Substitutions in an antibody Fv against an XRE family transcriptional regulator

The starting design is an antibody Fv that sits across a helix and the following turn of an XRE family transcriptional regulator from Acetobacteraceae. All structures and binding effects here are computed predictions, so experiments might show something different.

Target: MTQNITGRPIASMRSILADAVEMAGGQNAWARRTGIPQSVVSETLNERREVSESIVNALGYVTRTVCIPMKGQNHA

Starting design: VH: QVQLVQSGAEVKKPGSSVKVSCKASGYTFTNYGIHWVRQAPGQGLEWIGVIVLPNGETAYNQKFKGRATITADKSTSTAYMELSSLRSEDTAVYYCARFEYSLLLGRSSNFVWGQGTLVTVSS VL: QIQLTQSPSSLSASVGDRVTITCSASSSVYRVYWYQQKPGKAPKAWIYKTSNLYSGVPSRFSGSGSGTDYTLTISSLQPEDFATYYCQQLYNDPSTFGGGTKVEIK

Predicted complex (target, then binder):
């Protein structure tokens, strides 16, 4: 089945990380499987650390930088 | 309709092993993990471990590591939990549960539970 | 291991009452899951990811919380809500359940 994939803010990956951790049987299990330090996983889930590219890649995603228009500016 | 149907009740002697089966239907077996949970009479729920499908990786509650073995047969859509060196305190209802989960659209995640298998360990 | 403490362990309330059950974690968890279990039956998935009702769960049920403190609320208790309710965390190994809250109808 073909996924319909749209880019998402990197911070939204925190929810995907939580799902992956729960599927693996816990933070330590996921950390061992991926090689990501457990402390990084915990701090990311608790919002003490920004979502890193290494977390994103371990979840099977890649990052891209995009430019979006500034909000609140209107030119007549 | 999603169903998890477990094998029937068992009576075992201390020191023996039990293997409980959990046959899944109504969904793609290899897309979800199967968790095992037990409940001793009159007690709460205790997590034993999980097998993550499709890759077959397992994780266990350390309390059961070395005694519990969780496996799956993809061709029959059946998961198994084997508990060895049984003791009287292992008397419990054993449940399998599927964690319904989809990364694609943020769909709900919850356990769909089997009916339970009573394992009685007595001399 | 994360300990989940449910309070109260049991309660008795009248039809129509607002009932609140708490689940307190020994350290921060990301979210909890709630199950309803009636005597002699397997648990049923009730609330997932802290606040989302599983399909078929009456809208009088709600869940909330974050960090260490989570609640399940029944806005207007009905006779069919007689059951034991359990919370669960899957955040830290091993997964753990609360001790349960038995809800009885007066």
């Amino acid at each position: 089945m073909t996924q319909n994939i749209t880019g998402r803010p990197i911070a939204s990956m925190r929810s995907i990380l939580a799902d992956a951790v729960e599927m693996a049987g816990g933070q330590n299990a996921w950390a061992r499987r991926t090689g990501i330090p457990q402390s990084v996983v915990s701090e990311t889930l608790n919002e003490r650390r920004e979502v890193s590219e290494s977390i994103v890649n371990a979840l099977g995603y890649v990052t891209r930088t995009v430019c979006i228009p500034m909000k609140g500016q209107n030119h007549a | 309709q999603v169903q998890l149907v477990q094998s029937g009740a068992e009576v075992k002697k201390p020191g023996s092993s039990v293997k409980v089966s959990c046959k899944a239907s109504g969904y793609t077996f290899t897309n979800y993990g199967i968790h095992w949970v037990r409940q001793a009479p009159g007690q709460g729920l205790e997590w034993i471990g999980v097998i993550v499908l499709p890759n077959g990786e397992t994780a266990y509650n350390q309390k059961f590591k070395g005694r519990a073995t969780i496996t799956a047969d993809k061709s029959t859509s059946t998961a198994y939990m084997e508990l060895s060196s049984l003791r009287s305190e292992d008397t419990a209802v054993y449940y399998c549960a599927r964690f319904e989960y989809s990364l694609l659209l943020g769909r709900s995640s919850n356990f769909v539970w089997g009916q339970g298998t009573l394992v009685t360990v007595s001399s | 291991q994360i300990q989940l403490t449910q309070s109260p362990s049991s309660l008795s309330a009248s039809v129509g009452d607002r009932v609140t059950i708490t689940c307190s974690a020994s350290s921060s968890v990301y979210r909890v899951y709630w199950y309803q279990q009636k005597p002699g039956k397997a648990p049923k998935a009730w609330i997932y990811k802290t606040s989302n009702l599983y399909s078929g769960v009456p809208s009088r049920f709600s869940g909330s919380g974050s960090g260490t403190d989570y609640t399940l609320t029944i806005s207007s208790l009905q006779p069919e809500d007689f059951a034991t309710y359990y919370c669960q965390q899957l955040y830290n190994d091993p997964s753990t359940f609360g001790g349960g809250t038995k809800v009885e109808i007066k």

Numbering is sequential along each chain. Binder residues are marked heavy or light, and unmarked residues belong to the target.

Light Arg31 forms salt bridges with the helix's Asp19 and Glu22, and light Lys49 also pairs with Asp19. Heavy Phe99, light Leu90 and light Tyr33 surround Glu22, while heavy Tyr101 and heavy Val52 lie against Met23. Light Tyr91 and light Asp93 hydrogen-bond to the backbone around Gln27.

1. Phenylalanine in place of light Arg31, with leucine in place of light Tyr91, sends predicted affinity far down. In the starting design, the CDR-L1 arginine pairs with Asp19 and Glu22, and the CDR-L3 tyrosine hydrogen-bonds to Gln27 and Asn46. The mutant cannot be placed reliably, so its contacts are unknown, but phenylalanine has no charge to offer those acids. The start remains the incumbent, the best design so far.

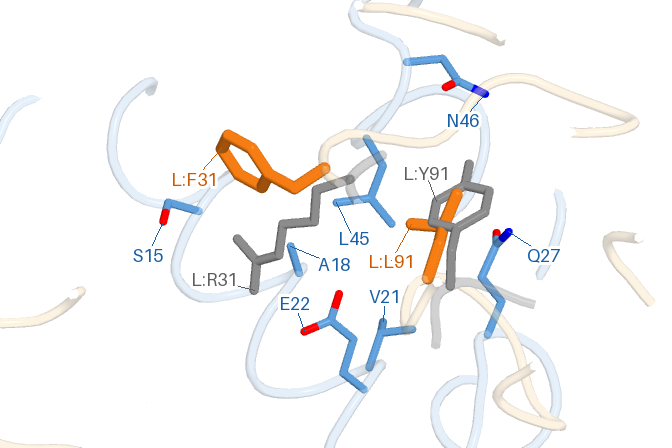
Light Arg31 to phenylalanine and light Tyr91 to leucine are overlaid on the earlier pose, with old side chains gray, new ones orange and target residues, including Glu22 and Gln27, blue. Here and below, any dashes link polar atoms that lie close in one sampled model; the text counts only contacts that most of the models share.

2. Glutamine in place of both heavy Asn31 and heavy Glu57, plus aspartate in place of light Leu90, appears to impair predicted binding severely. The original heavy residues only graze Met23 and Arg33, respectively, whereas light Leu90 rests against Glu22. No dependable pose emerges. Repulsion between the new aspartate and Glu22 is a plausible cause, though that substitution is not tested alone.

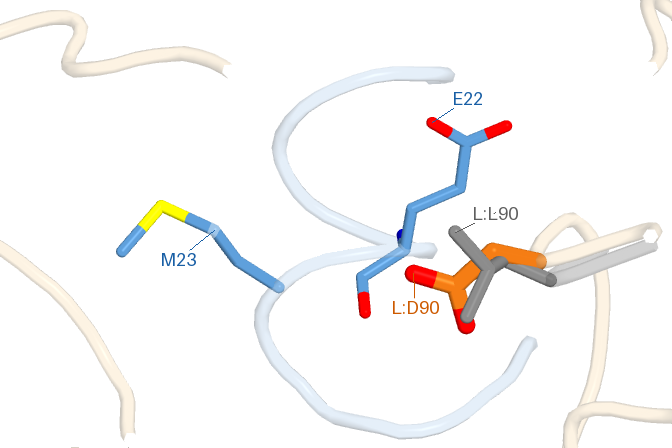
Aspartate in place of light Leu90 is overlaid on the earlier pose beside Glu22 and Met23.

3. With tryptophan in place of heavy Tyr101, lysine in place of light Arg31 and serine in place of light Tyr91, the binder is predicted to fall far short of the incumbent. The replaced residues make polar contacts with Asp19, Glu22, Gln27 and Asn46, and the new pose is too uncertain to read. Lysine keeps the charge but lacks arginine's broad hydrogen-bonding head, serine offers little packing, and tryptophan adds bulk. Any of these could contribute.

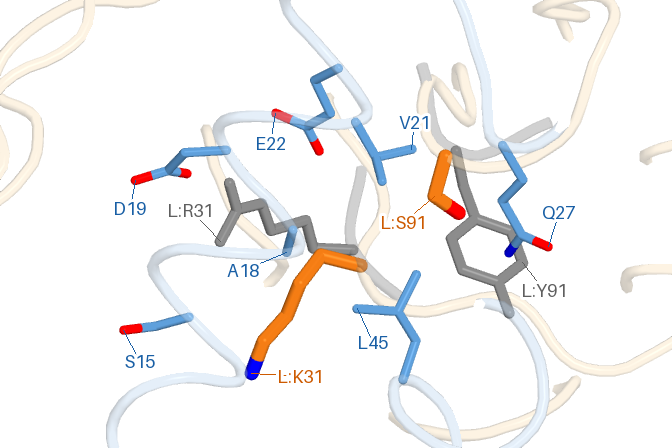
Serine in place of light Tyr91 and lysine in place of light Arg31 appear with Asp19, Glu22 and Gln27.

4. Leucine in place of light Tyr91, by itself, gives better predicted binding than the incumbent. The tyrosine's side-chain hydrogen bonds to Gln27 and Asn46 go, but a backbone bond to Gln27 stays, and leucine nestles against Ala18, Val21, Glu22 and Leu45. This largely nonpolar patch probably suits a branched aliphatic group. Light Tyr30 also shifts from Leu45 toward Arg14 and Ser15. The leucine is carried forward, and the result points to the light Arg31 substitution as the trouble in mutant 1.

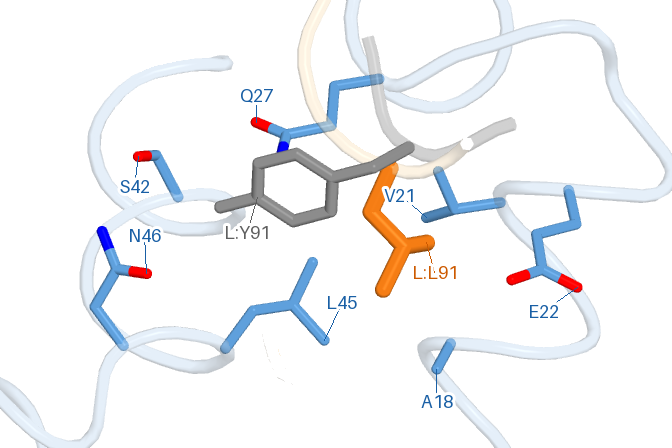
Leucine in place of light Tyr91 is shown with Ala18, Val21, Glu22, Gln27 and Leu45.

5. The mutant with glutamine in place of heavy Val50 and tyrosine in place of heavy Asn55 is predicted to be affinity-enhancing. Both positions lie in CDR-H2. Glutamine hydrogen-bonds to the backbone of Gly25, which valine only touches, and tyrosine turns a glancing contact with Arg33 into packing and a hydrogen bond. Either could account for the gain, and both are carried forward.

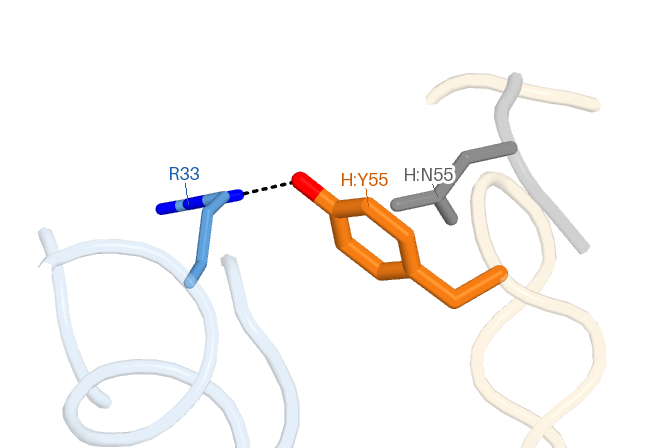
Tyrosine in place of heavy Asn55 is shown beside target Arg33.

6. Should the binder carry valine in place of heavy Gly33, asparagine in place of heavy Tyr55 and leucine in place of heavy Tyr101, its affinity is expected to rise. The CDR-H1 valine reaches Met23 from a position that had no lasting contact. The CDR-H3 leucine covers Asp19 and Met23, whereas the incumbent's tyrosine now meets only Met23. Heavy Phe99 also gains Met23, and heavy Arg107 forms a salt bridge with Asp19. Closer packing around the helix seems to outweigh the Arg33 contact lost on restoring asparagine. All three substitutions pass into the new incumbent.

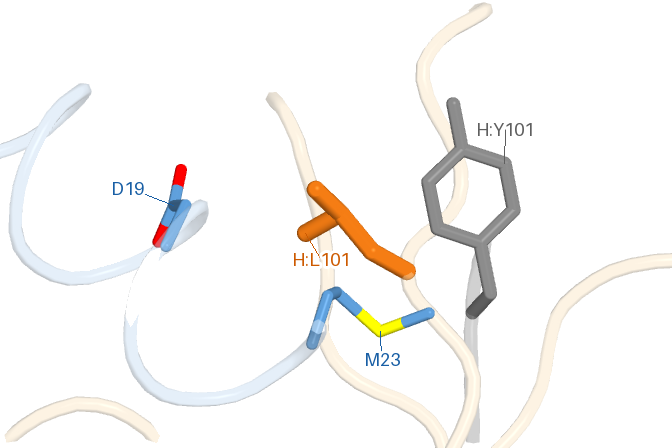
Leucine in place of heavy Tyr101 is shown with Asp19 and Met23.

7. Tryptophan in place of light Tyr30, with proline in place of light Leu90, takes predicted affinity sharply down. Tryptophan keeps Arg14 and reaches Leu45 but gives up Ala18 and the hydrogen bond to Ser15's backbone. Proline still touches Glu22, yet heavy Val33 and heavy Phe99 both lose Met23. The larger ring or proline's constrained backbone may shift the whole Fv.

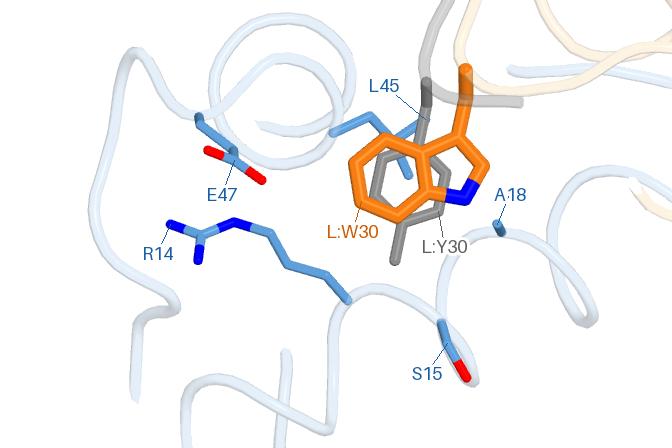
Tryptophan in place of light Tyr30 is shown with Arg14, Ser15, Ala18 and Leu45.

8. Glutamine in place of light Ser28 appears to have little effect on predicted binding. Either side chain touches Asn46 from CDR-L1, so the extra length seems to add nothing useful. The incumbent keeps serine.

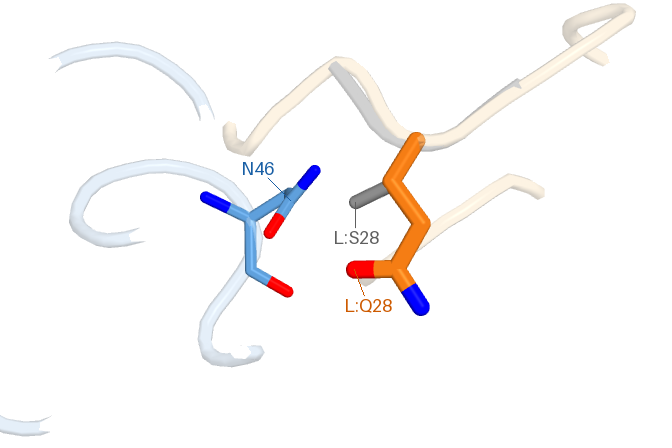
Glutamine in place of light Ser28 is shown beside Asn46.

9. With methionine in place of heavy Leu101 and isoleucine in place of heavy Asn110, the binder roughly matches the incumbent in predicted affinity. Methionine covers Asp19 and Met23 as leucine does, consistent with their similar size and nonpolar character. Heavy position 110 makes no persistent target contact either way. Neither substitution is kept.

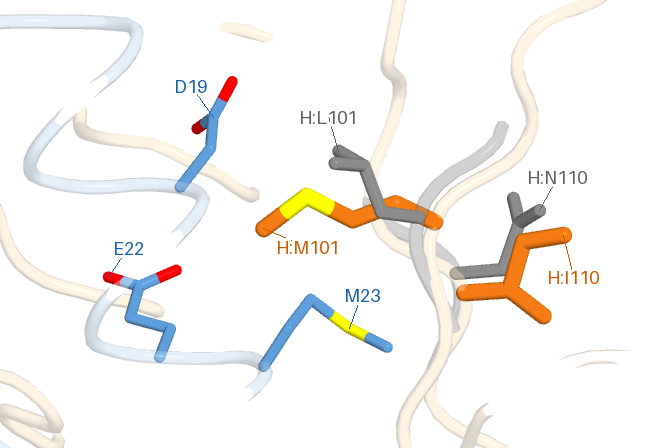
Methionine in place of heavy Leu101 and isoleucine in place of heavy Asn110 appear with Asp19, Glu22 and Met23.

10. Asparagine in place of heavy Phe99 gives worse predicted binding than the incumbent. The CDR-H3 ring lies against Glu22 and Met23, and the smaller, polar asparagine holds neither. CDR-H2 also loses contacts, including the salt bridge from heavy Glu57 to Arg32. The ring probably fills space that helps seat the heavy chain, and it stays.

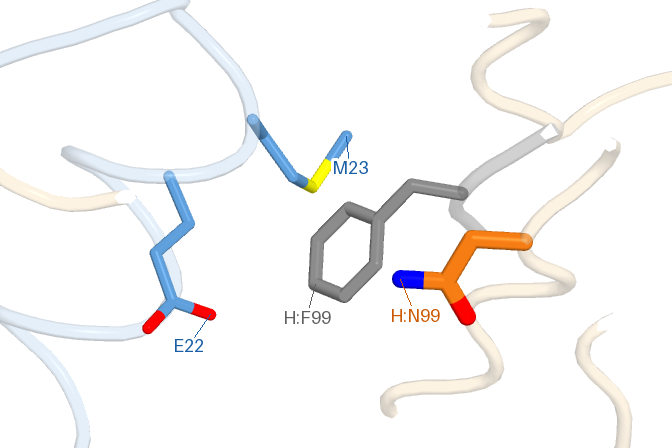
Asparagine in place of heavy Phe99 is shown with Glu22 and Met23.

11. The mutant with alanine in place of heavy Gln50 is predicted to be affinity-preserving. Alanine gives up the packing and hydrogen bond at Gly25, while light Leu91 and light Asp93 pick up contacts with Leu45 and Gln27, respectively. The hydrogen bond is apparently dispensable or compensated, which cautions against crediting it for mutant 5. The incumbent retains glutamine.

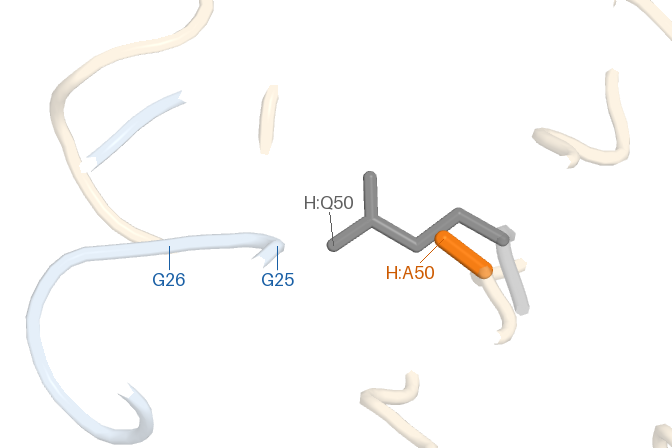
Alanine in place of heavy Gln50 is shown with Gly25 and Gly26.

12. Should the binder carry tyrosine in place of heavy Phe99, asparagine in place of heavy Leu101 and tryptophan in place of light Tyr30, its affinity is expected to fall. Tyrosine loses the packing on Glu22 and Met23, and asparagine keeps Met23 but not Asp19. Tryptophan trades a hydrogen bond to Ser15's backbone for one to Leu45's. Added polarity in CDR-H3 may weaken its fit around Met23, although the tryptophan could share the blame.

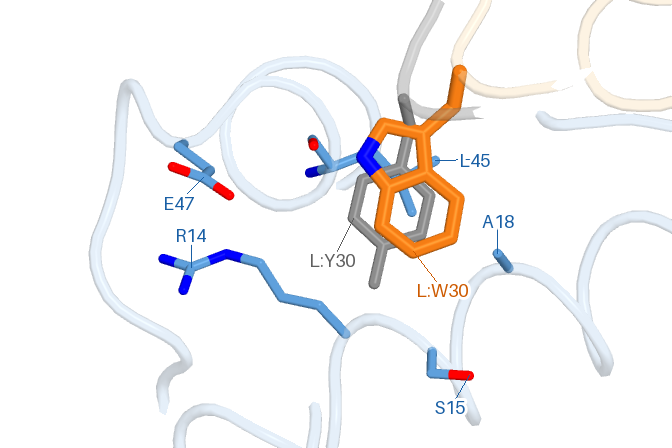
Tryptophan in place of light Tyr30 appears among Arg14, Ser15, Ala18 and Leu45.

13. Valine in place of light Leu91 leaves predicted affinity about flat. The shorter side chain loses Ala18 but keeps Val21, Glu22 and the backbone bond to Gln27. Several CDR-H2 contacts disappear while the light chain gains others at Leu45 and Ala29, perhaps balancing out. A smaller aliphatic group seems sufficient, and the incumbent stands.

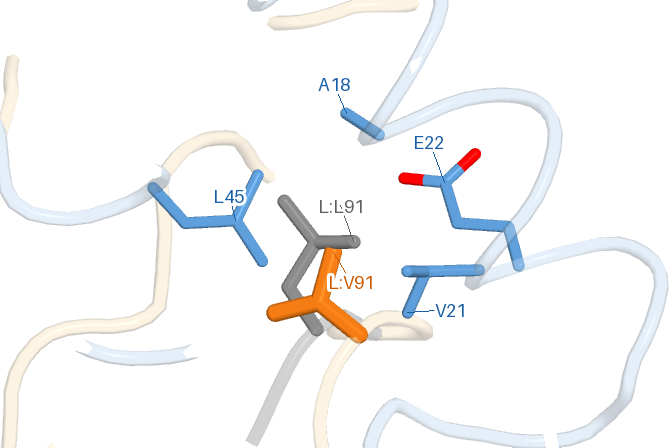
Valine in place of light Leu91 is shown with Ala18, Val21, Glu22 and Leu45.

14. Phenylalanine in place of light Tyr33 appears to leave predicted binding essentially unchanged. Removing the hydroxyl removes a hydrogen bond to Glu22, but the CDR-L1 ring still leans on that residue. This suggests that the packing matters more than the bond. Tyrosine is retained.

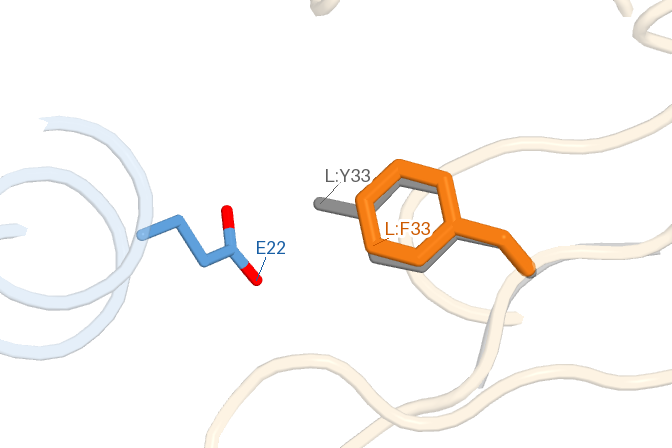
Phenylalanine in place of light Tyr33 is shown beside Glu22.

15. With asparagine in place of heavy Phe99, alanine in place of light Tyr33 and phenylalanine in place of light Leu91, the binder is predicted to underperform the incumbent by a wide margin. Asparagine hydrogen-bonds to Glu22 here, but alanine no longer reaches it. The new phenylalanine also leaves Glu22 while keeping Ala18 and Val21. A new hydrogen bond seems a poor exchange for the packing around this glutamate. The drop exceeds that of mutant 10, so the light-chain substitutions probably add to the damage.

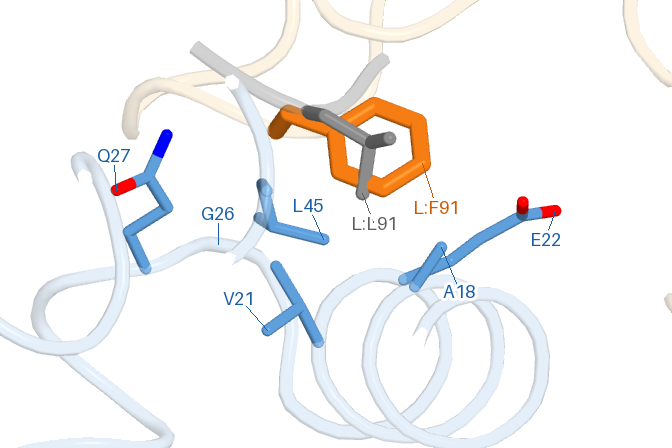
Phenylalanine in place of light Leu91 is shown with Ala18, Val21, Glu22 and Gln27.

16. Arginine in place of heavy Val33, with asparagine in place of heavy Gln50, gives far worse predicted binding than the incumbent. Arginine abandons Met23 to touch Glu22 and bond to its backbone, asparagine only brushes Gly25, and heavy Phe99 loses Met23 too. Since alanine is tolerated at heavy position 50, the likelier cause is a long, charged side chain where compact valine fits, though the pair is not separated.

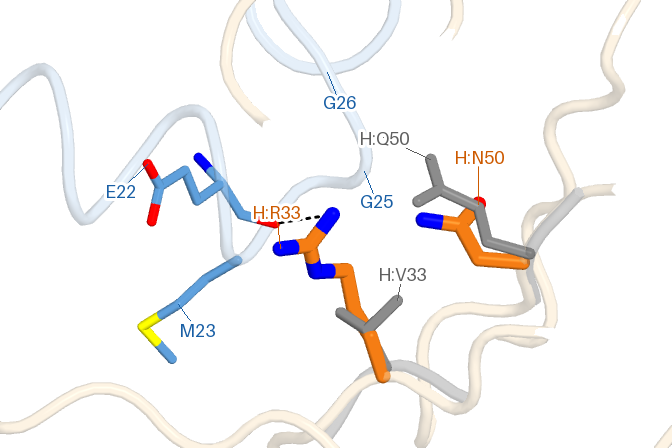
Arginine in place of heavy Val33 and asparagine in place of heavy Gln50 appear with Glu22, Met23 and Gly25.

The best design overall is mutant 6, which is predicted to bind far better than the start. It differs from the start by heavy Val33, heavy Gln50, heavy Leu101 and light Leu91.

Final design: VH: QVQLVQSGAEVKKPGSSVKVSCKASGYTFTNYVIHWVRQAPGQGLEWIGQIVLPNGETAYNQKFKGRATITADKSTSTAYMELSSLRSEDTAVYYCARFELSLLLGRSSNFVWGQGTLVTVSS VL: QIQLTQSPSSLSASVGDRVTITCSASSSVYRVYWYQQKPGKAPKAWIYKTSNLYSGVPSRFSGSGSGTDYTLTISSLQPEDFATYYCQQLLNDPSTFGGGTKVEIK

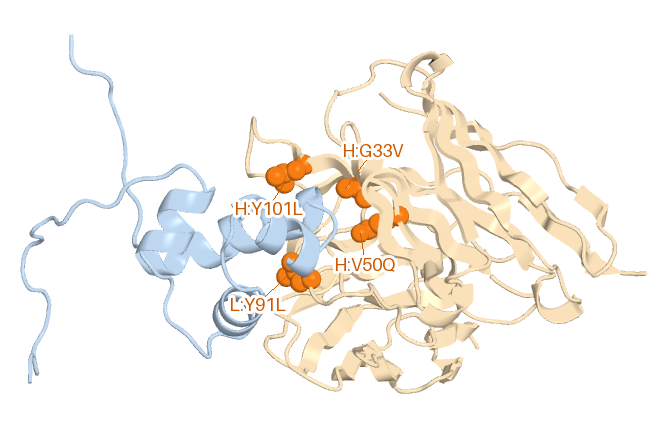
The final complex is shown with the target pale blue, the binder pale orange and the side chains that differ from the start as orange spheres.

Against this target, the predictions favor positive charge at the helix's acids, surrounded by close nonpolar packing. Light Arg31 pairs with Asp19 and Glu22, supported at Asp19 by light Lys49 and heavy Arg107. Around Met23, the favored set is phenylalanine at heavy 99, valine at heavy 33 and leucine or methionine at heavy 101. The Val21 patch suits leucine or valine at light 91, and Glu22 is well enclosed by leucine at light 90 and either tyrosine or phenylalanine at light 33. Light 28, heavy 50 and heavy 110 look more forgiving.

The predictions argue most directly against replacing light Arg31 with an uncharged ring or heavy Phe99 with a small polar residue. Aspartate or proline at light 90, arginine at heavy 33 and tryptophan at light 30 also look unwise, though each is seen only in combination. Where packing around Glu22 and Met23 competes with an extra hydrogen bond, the predictions favor the packing.